# Editing a minibinder against a Bacteroidota PIN domain

The site posed a mixed chemical problem. It combined strands carrying nonpolar side chains and backbone hydrogen-bonding groups with helices where isoleucine and leucine lay among charged residues. A binder had to cover greasy surface while accommodating the polar groups beside it. The target was a PIN domain-containing protein from Bacteroidota, and the binder had 93 residues, forming three helices and a terminal strand.

Target sequence: MEILSELVIVNITEEIKKHTIQIRKNSSLKLPDCIIAATSMALAIPLISADKQLSNLKGLNIILYEK

Starting binder: NFAKKVVKKVKKALKKQLKKAKKVVKKAKKKGKKKLSKKDIQELIDIVEDFTDAVGDPMDALWDQAGGDEKKEDEVLEMLAKDNGFPIFIINN

The predicted pose of the binder on its target:
Amino acid sequence: MEILSELVIVNITEEIKKHTIQIRKNSSLKLPDCIIAATSMALAIPLISADKQLSNLKGLNIILYEK
Amino acid sequence: NFAKKVVKKVKKALKKQLKKAKKVVKKAKKKGKKKLSKKDIQELIDIVEDFTDAVGDPMDALWDQAGGDEKKEDEVLEMLAKDNGFPIFIINN
């Protein structure tokens, strides 16, 4: 059974902070994009995005959408 | 101070964009949809892009003040997390 998605607020945890700092050091992504990617990595959930630059991040499971 | 100014701007922008995202989901539920369509997901992607465009430069400016000091970088992220956290949208489709 498929469940309609819910929008939730996820707190920035210590794990998310560590990933954010690492991503910021190793990419040209703006800080909010780093935090979003870090959250996906920390929660081990796929990230849905239209930003092809994110596919270059090691350890990120991305689902790319076309604009 | 500048840090508090940036945090306020981020929270204001997020509140605005979260309201828009909730509207997309609410309309889908009203139509009896069991999951978000490709078009619905594209609207949510656009909302997130508008958010990141609005806050990206101020957040980068705050981050750049840390000067590469990881202790200060942690403090910036902690300020963003304080009270409500940095809101992230989770789509369980």
């Amino acid at each position: 059974m498929e469940i309609l998605s819910e929008l939730v607020i996820v707190n920035i945890t210590e794990e998310i902070k560590k990933h954010t700092i690492q991503i910021r050091k190793n990419s040209s992504l703006k800080l909010p994009d780093c935090i979003i990617a870090a959250t996906s990595m920390a929660l081990a959930i796929p990230l849905i995005s239209a930003d092809k630059q994110l596919s270059n991040l090691k350890g990120l499971n991305i689902i790319l959408y076309e604009k | 101070n500048f840090a508090k100014k940036v945090v306020k701007k981020v929270k204001k922008a997020l509140k605005k964009q979260l309201k828009k995202a909730k509207k997309v989901v609410k309309k889908a539920k009203k139509k009896g949809k069991k999951k978000l369509s490709k078009k619905d997901i594209q609207e949510l992607i656009d909302i997130v892009e508008d958010f990141t465009d609005a806050v990206g430069d101020p957040m980068d400016a705050l981050w750049d003040q840390a000067g590469g000091d990881e202790k200060k970088e942690d403090e910036v992220l902690e300020m963003l997390a304080k009270d409500n956290g940095f809101p992230i949208f989770i789509i369980n489709n």

All structures and binding effects here were model predictions, and experiments might show something different. Each step was compared with the reference, meaning the best design up to that point, and every edit was made in the binder.

Step 1. My guess from the predictions was that L44Y with I88T strengthened binding greatly. On the strand, T88 kept isoleucine's packing against target V10 and T39, while adding a hydrogen bond to T39 and backbone pairing with V10. Threonine plausibly suited this spot by combining a strand-friendly branched shape with a hydroxyl. Y44, in helix 2, only grazed target L7 and I48, but its share could not be separated. Both edits were carried forward.

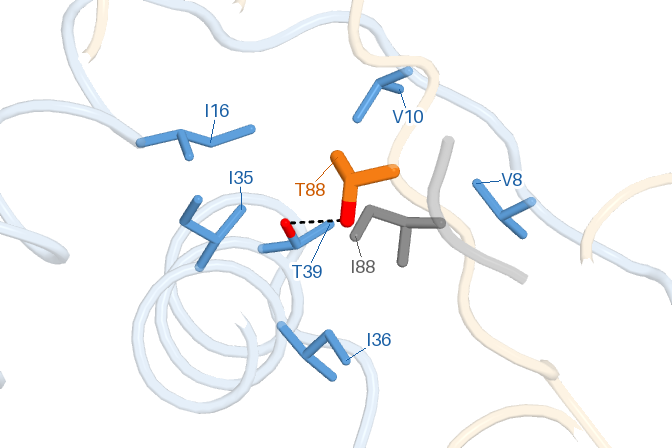
I88T near target V10, I36 and T39, with the old side chain gray, the new one orange and target residues blue. The close-ups each come from a single predicted structure, whose polar contacts are dashed; the text follows the consensus of the predictions, so the two can differ.

Step 2. Flag on V48T with V55T: possibly no effect on predicted affinity. In helix 2, position 48 lost a faint contact with target I36, and position 55 loosened against target P32. Nearby, binder T52 gained a hydrogen bond to target D33, perhaps compensating. The reference stood.

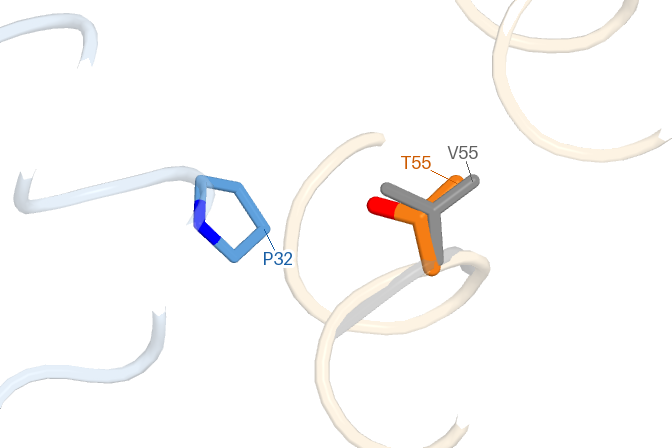
V55T beside target P32.

Step 3. With E70M and F86L swapped in, the design was predicted to bind much like the reference. M70, in helix 3, gave up a salt bridge to target K25 and packing on target I21. In the loop, L86 still covered target I12 and I35, suggesting that a smaller hydrophobe could do the ring's job. Neither edit was kept.

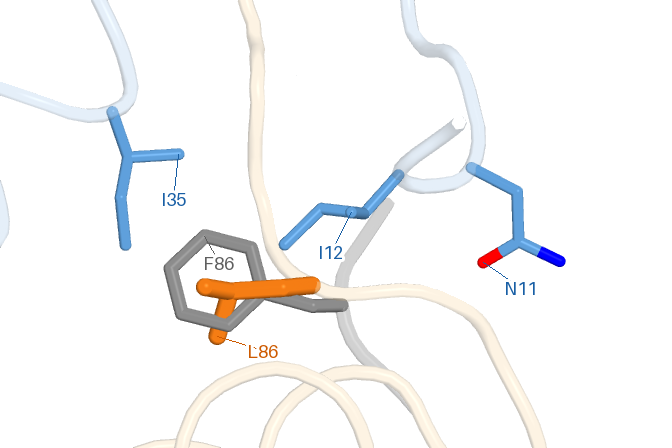
F86L with target N11, I12 and I35.

Step 4. My reading was that D57P with P87G left computed binding about unchanged. Proline removed the salt bridge from helix 2 to target K30, which therefore seemed dispensable. In the loop, glycine only skimmed target V10 and N11, as proline had. The reference stayed.

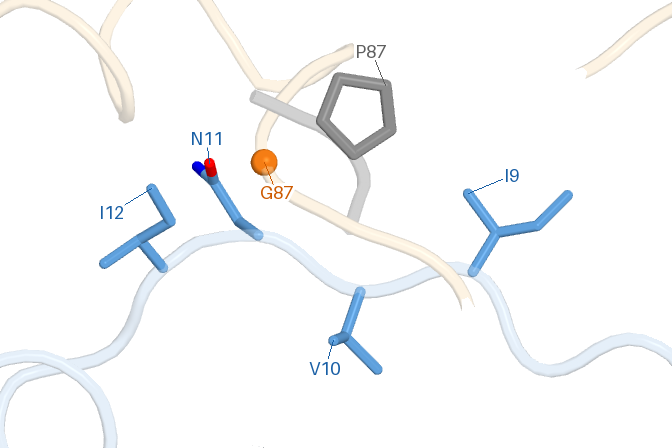
P87G alongside target I9, V10, N11 and I12.

Step 5. Flag on Q42K with I91T: a large predicted affinity loss. K42, in helix 2, traded light contacts with target E66 and K67 for packing on Y65. On the strand, position 91 left target L7 for I48 and paired with the backbone of target P46. This suggested an unfavorable shift of the strand, though neither edit was tested alone. Both were dropped.

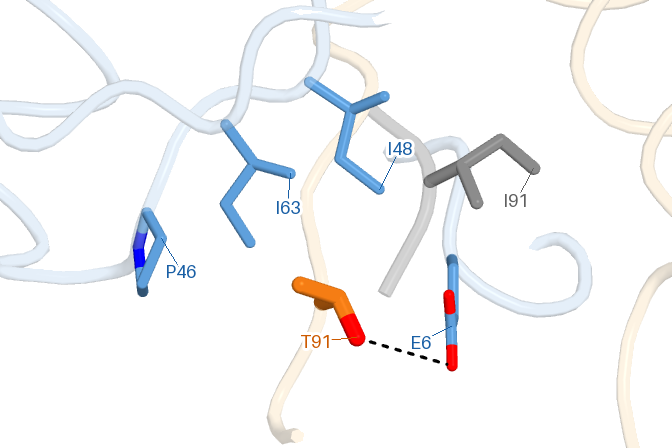
I91T near target E6, P46, I48 and I63, with the old binder laid onto the new pose.

Step 6. Swapping in T52M and N93Q gave a much weaker binder in the model. M52, in helix 2, kept target P32 and D33 and also reached I36, while binder V55 came off P32. At the terminus, Q93 rested on target I3, replacing a hydrogen bond to target S5. Crowding by methionine or the missing bond might have explained the loss, and the pair was discarded.

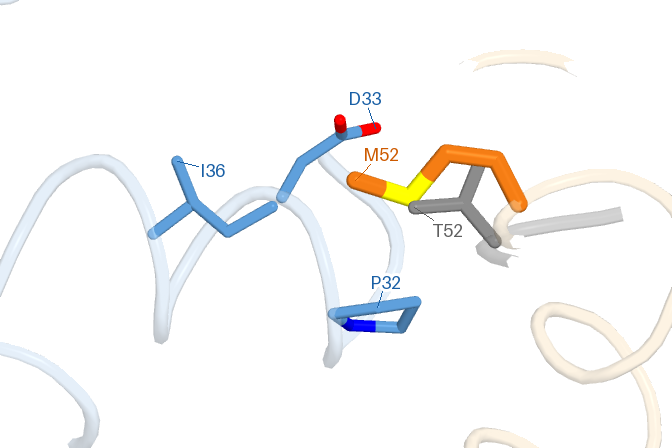
T52M with target P32, D33 and I36.

Step 7. My guess was that K33W with F86D weakened binding, going by the prediction. W33 gave a previously idle loop position contacts with target I48 and I63. D86 hydrogen-bonded to target T39 but abandoned I12 and I35, a nonpolar patch that probably suited a carboxylate poorly. The reference was retained.

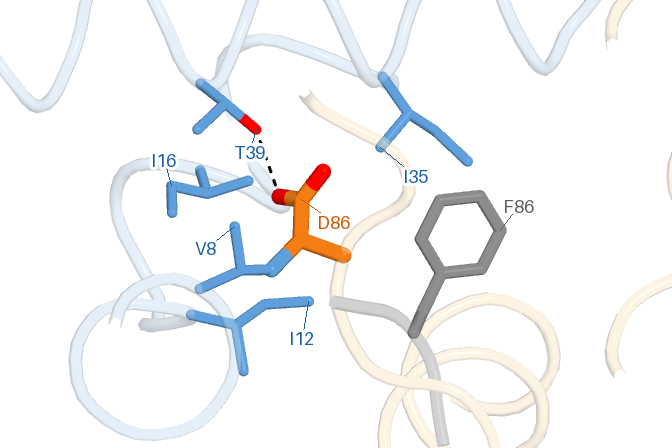
F86D near target I12, I35 and T39, with the old binder overlaid on the new pose.

Step 8. Flag on P87Q with I90F: a predicted affinity gain. Where the loop proline had only brushed the surface, Q87 lay against target I9 and hydrogen-bonded to N11. On the strand, F90 kept backbone pairing with target V8 and packing on target T39, S40 and I45, exchanging L43 for V10 and L47. Both the amide and the broader ring could have helped. This design became the reference.

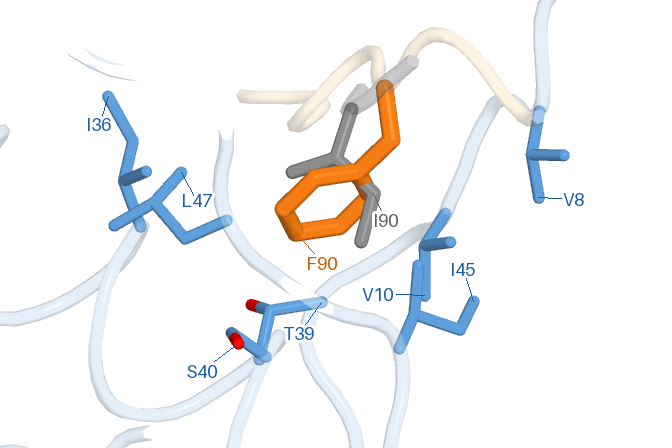
I90F among target V8, V10, T39, S40, I45 and L47.

Step 9. With K22V and Q42K swapped in, modelled binding ended up close to the reference, which stayed. V22, in helix 1, scarcely reached target L7, where the longer lysine had rested, and position 42 remained marginal near target E66. Tolerance of Q42K here pointed toward I91T as the trouble in step 5, although the background differed.

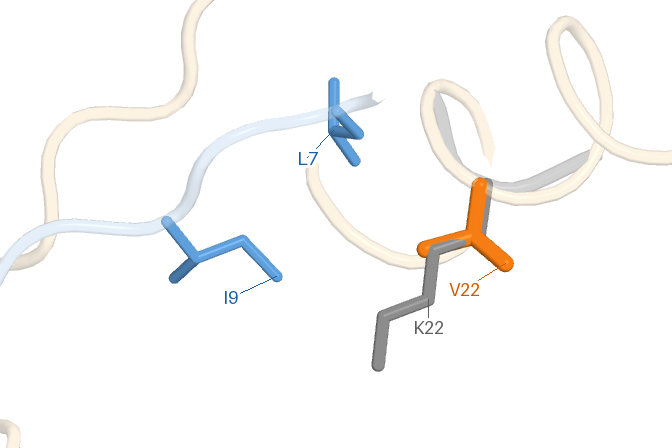
K22V beside target L7 and I9.

Step 10. I took K31S with D74K to leave predicted binding about the same. Position 31, in helix 1, had no stable contact either way. In helix 3, K74 lost the salt bridge to target K17, but escaped the like charge of target E14 and leaned on I21. These effects may have cancelled, and neither edit was kept.

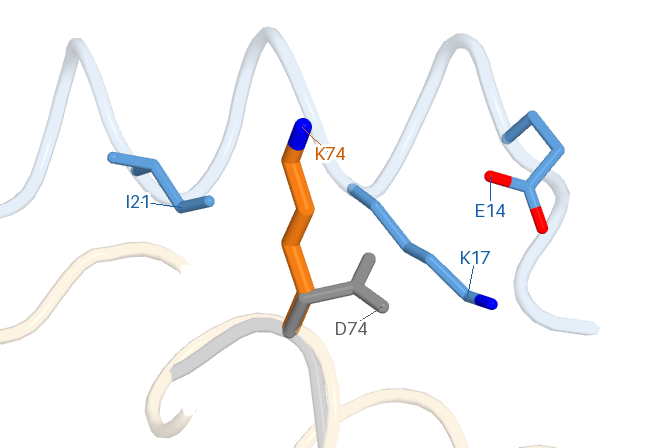
D74K with target E14, K17 and I21.

Step 11. Flag on Y44L with Q87N: a large loss of computed affinity. The shorter N87 still touched target I9 and N11 but lost the hydrogen bond to N11, and binder T88 lost its bond to target T39. Glutamine's reach may have helped seat the loop and strand. L44 gave up only a glancing contact with target I48, yet could not be cleared of blame. Both were dropped.

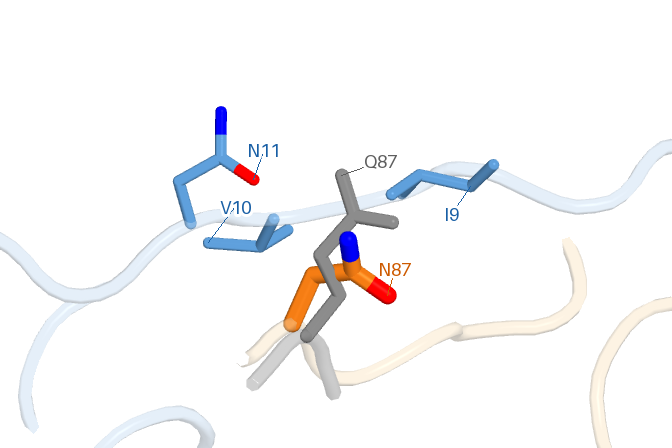
Q87N alongside target I9, V10 and N11.

Step 12. Swapping in A21T and E73Q gave a design expected to bind like the reference. T21, in helix 1, still met target L7, and Q73, in helix 3, still met target I21. That second contact apparently needed no negative charge. The reference was unchanged.

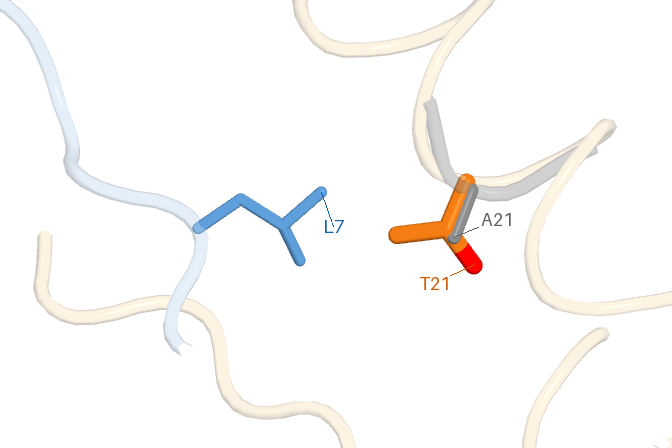
A21T beside target L7.

Step 13. My guess from the model was that Y44K with I45V weakened binding. In helix 2, K44 lost tyrosine's light touch on target I48. Binder V45, one carbon smaller than isoleucine, held target Y65 but no longer packed against I48 and S49. Thinner coverage of that strand was a plausible cause, and the edits were set aside.

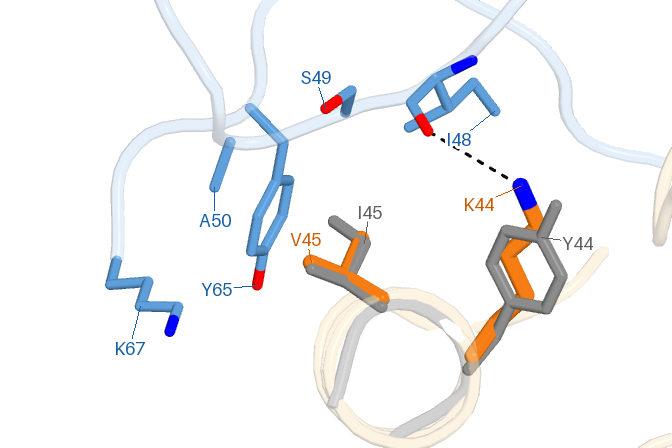
I45V and Y44K near target I48, S49 and Y65.

Step 14. Flag on I45V with L77D: a large predicted drop in affinity. L77, in helix 3, had nestled among target K17, T20, I21 and I35, whereas aspartate retained only K17. Binder V45 again packed more loosely than isoleucine. The loss exceeded that of step 13, which shared I45V, suggesting a cost for putting charge in this largely nonpolar patch. Neither edit survived.

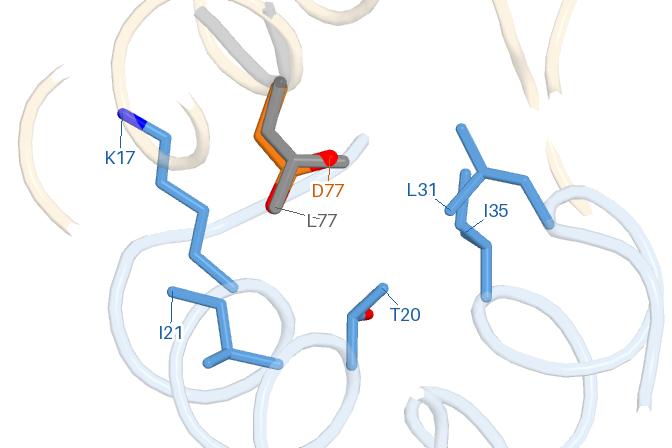
L77D among target K17, T20, I21 and I35.

Step 15. With M59N and L77Y swapped in, the design ended up a far weaker predicted binder. The model could not place it reliably, so there were no new contacts to interpret. In the reference, which stood, M59 in helix 2 covered target L31 and P32. Asparagine may have been too polar there, or tyrosine too bulky at 77.

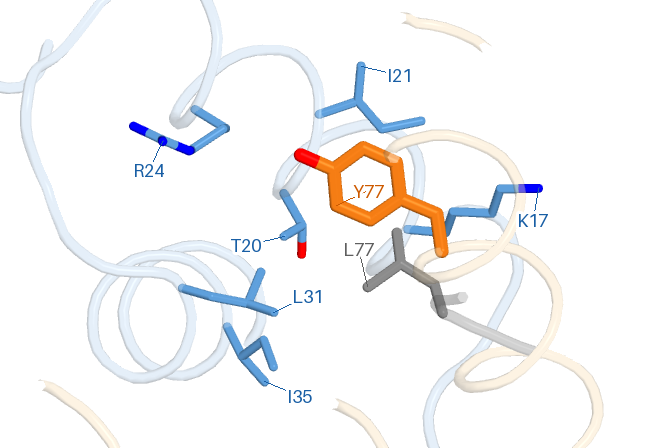
L77Y with target K17, T20, I21, R24, L31 and I35.

Step 16. My reading was that I41Y with M59F sharply weakened modelled binding. Both helix 2 positions kept their partners, target Y65 for Y41 and target L31 and P32 for F59, and Y41 added target I48. Binder F90 exchanged target V10 for I36. The contacts did not clearly explain so large a loss, though the added rings might have disturbed the fit. Both were discarded.

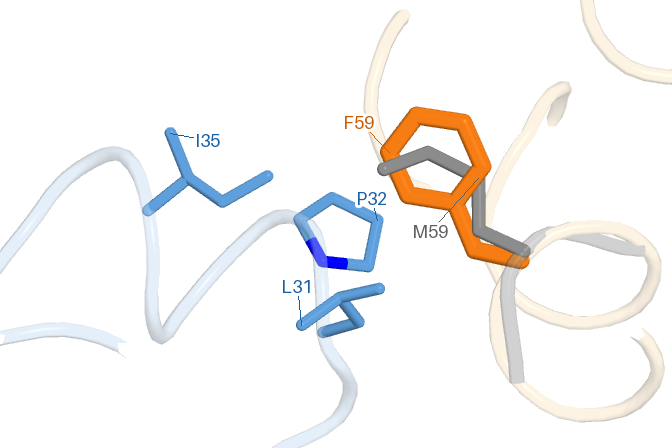
M59F beside target L31, P32 and I35.

Step 17. Flag on E78Y with F86M: a predicted affinity loss. Y78, in helix 3, removed a like charge near target E14 but surrendered the salt bridge and close packing with target K17. M86 kept phenylalanine's contacts with target I12, P32 and I35. The lost bridge was a reasonable suspect, although binder T88 and F90 also shed packing. The reference stayed.

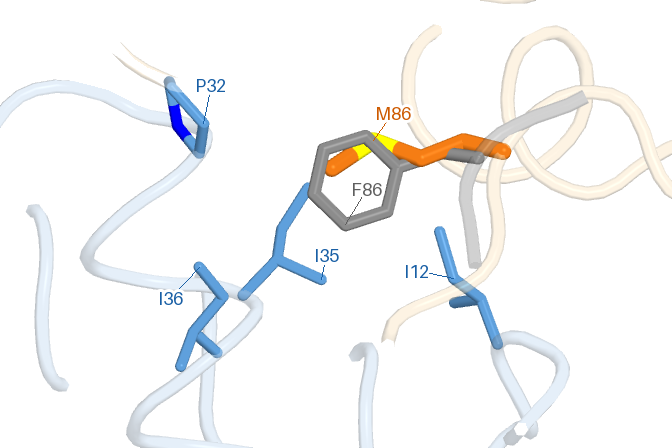
F86M among target I12, P32, I35 and I36.

Step 18. Swapping in A21G and E70R left a weaker binder by computation. Glycine lost the contact with target L7 and may have destabilized helix 1. R70 lost target I21 and K25, and placed a positive charge where glutamate had paired with that lysine. Since E70M had been tolerated, repulsion or the glycine seemed likelier causes than the missing bridge alone. Neither was kept.

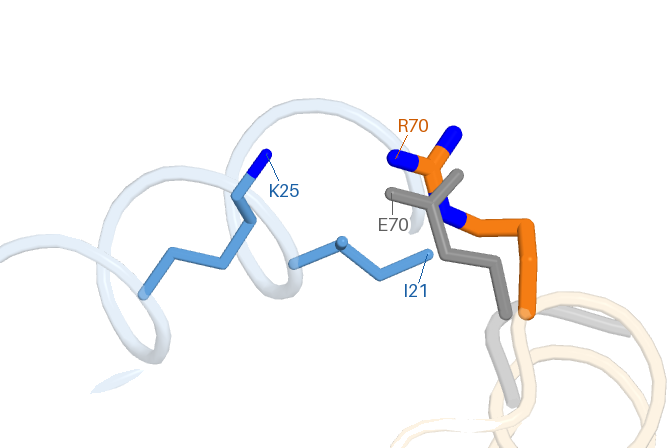
E70R near target I21 and K25.

Step 19. My guess was that E78F with F90E weakened predicted binding. Like tyrosine, F78 could not form the salt bridge to target K17. E90 kept backbone pairing with target V8 and gained hydrogen bonds to S40, but withdrew from target V10, I45 and L47. The new polar bonds apparently did not repay the combined losses, and both edits were dropped.

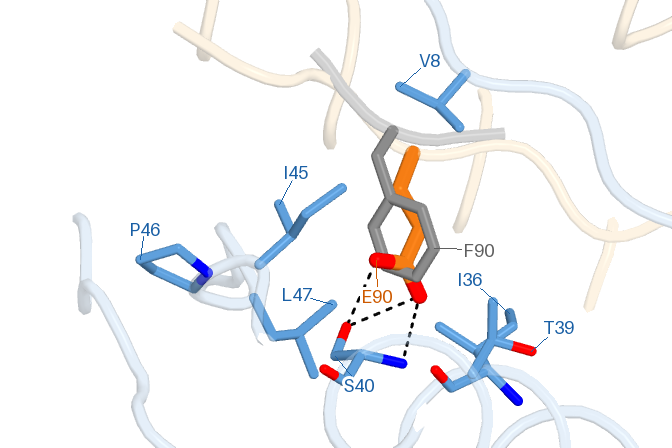
F90E with target V8, T39, S40, I45 and L47.

The best design overall came from step 8. It carried L44Y, P87Q, I88T and I90F, and was predicted to bind far better than the start, with a confidently modelled interface.

Final binder: NFAKKVVKKVKKALKKQLKKAKKVVKKAKKKGKKKLSKKDIQEYIDIVEDFTDAVGDPMDALWDQAGGDEKKEDEVLEMLAKDNGFQTFFINN

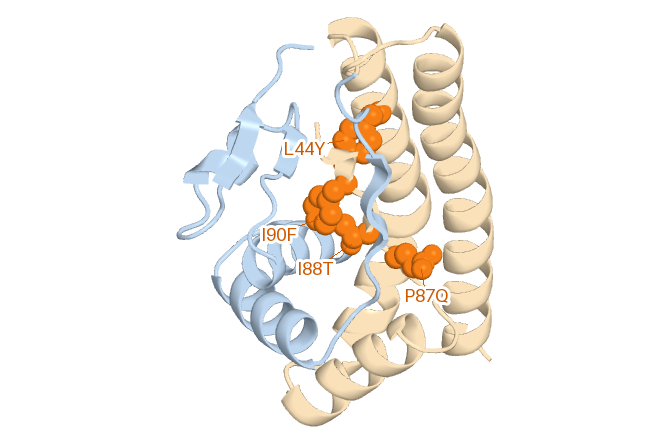
The whole final complex, with the target pale blue, the binder pale orange and side chains that differ from the start as orange spheres.

The predictions favored a binder strand paired with the backbone of target V8 and V10, with side chains matched to a partly polar surface. That meant glutamine at 87 reaching target N11, threonine at 88 bonding to target T39, and phenylalanine at 90 covering target V10, I45 and L47. Tyrosine at 44 also belonged to the favored set, though its faint contacts did not explain why. Because edits came in pairs, each single-position preference remained an inference.

Elsewhere in the binder, the predictions favored keeping isoleucine at 41, 45 and 91, a small threonine at 52, methionine at 59, leucine at 77, a hydrophobe at 86, and glutamate at 78 facing target K17. Binder D60, W63 and D64 gathered around target R24 but were never varied, while the salt bridges from 57, 70 and 74 appeared expendable. The changes to avoid, by these predictions, were acids on the nonpolar patches under 77, 86 and 90, shorter side chains at 45 or in place of Q87, and extra bulk where the helices already fitted the target.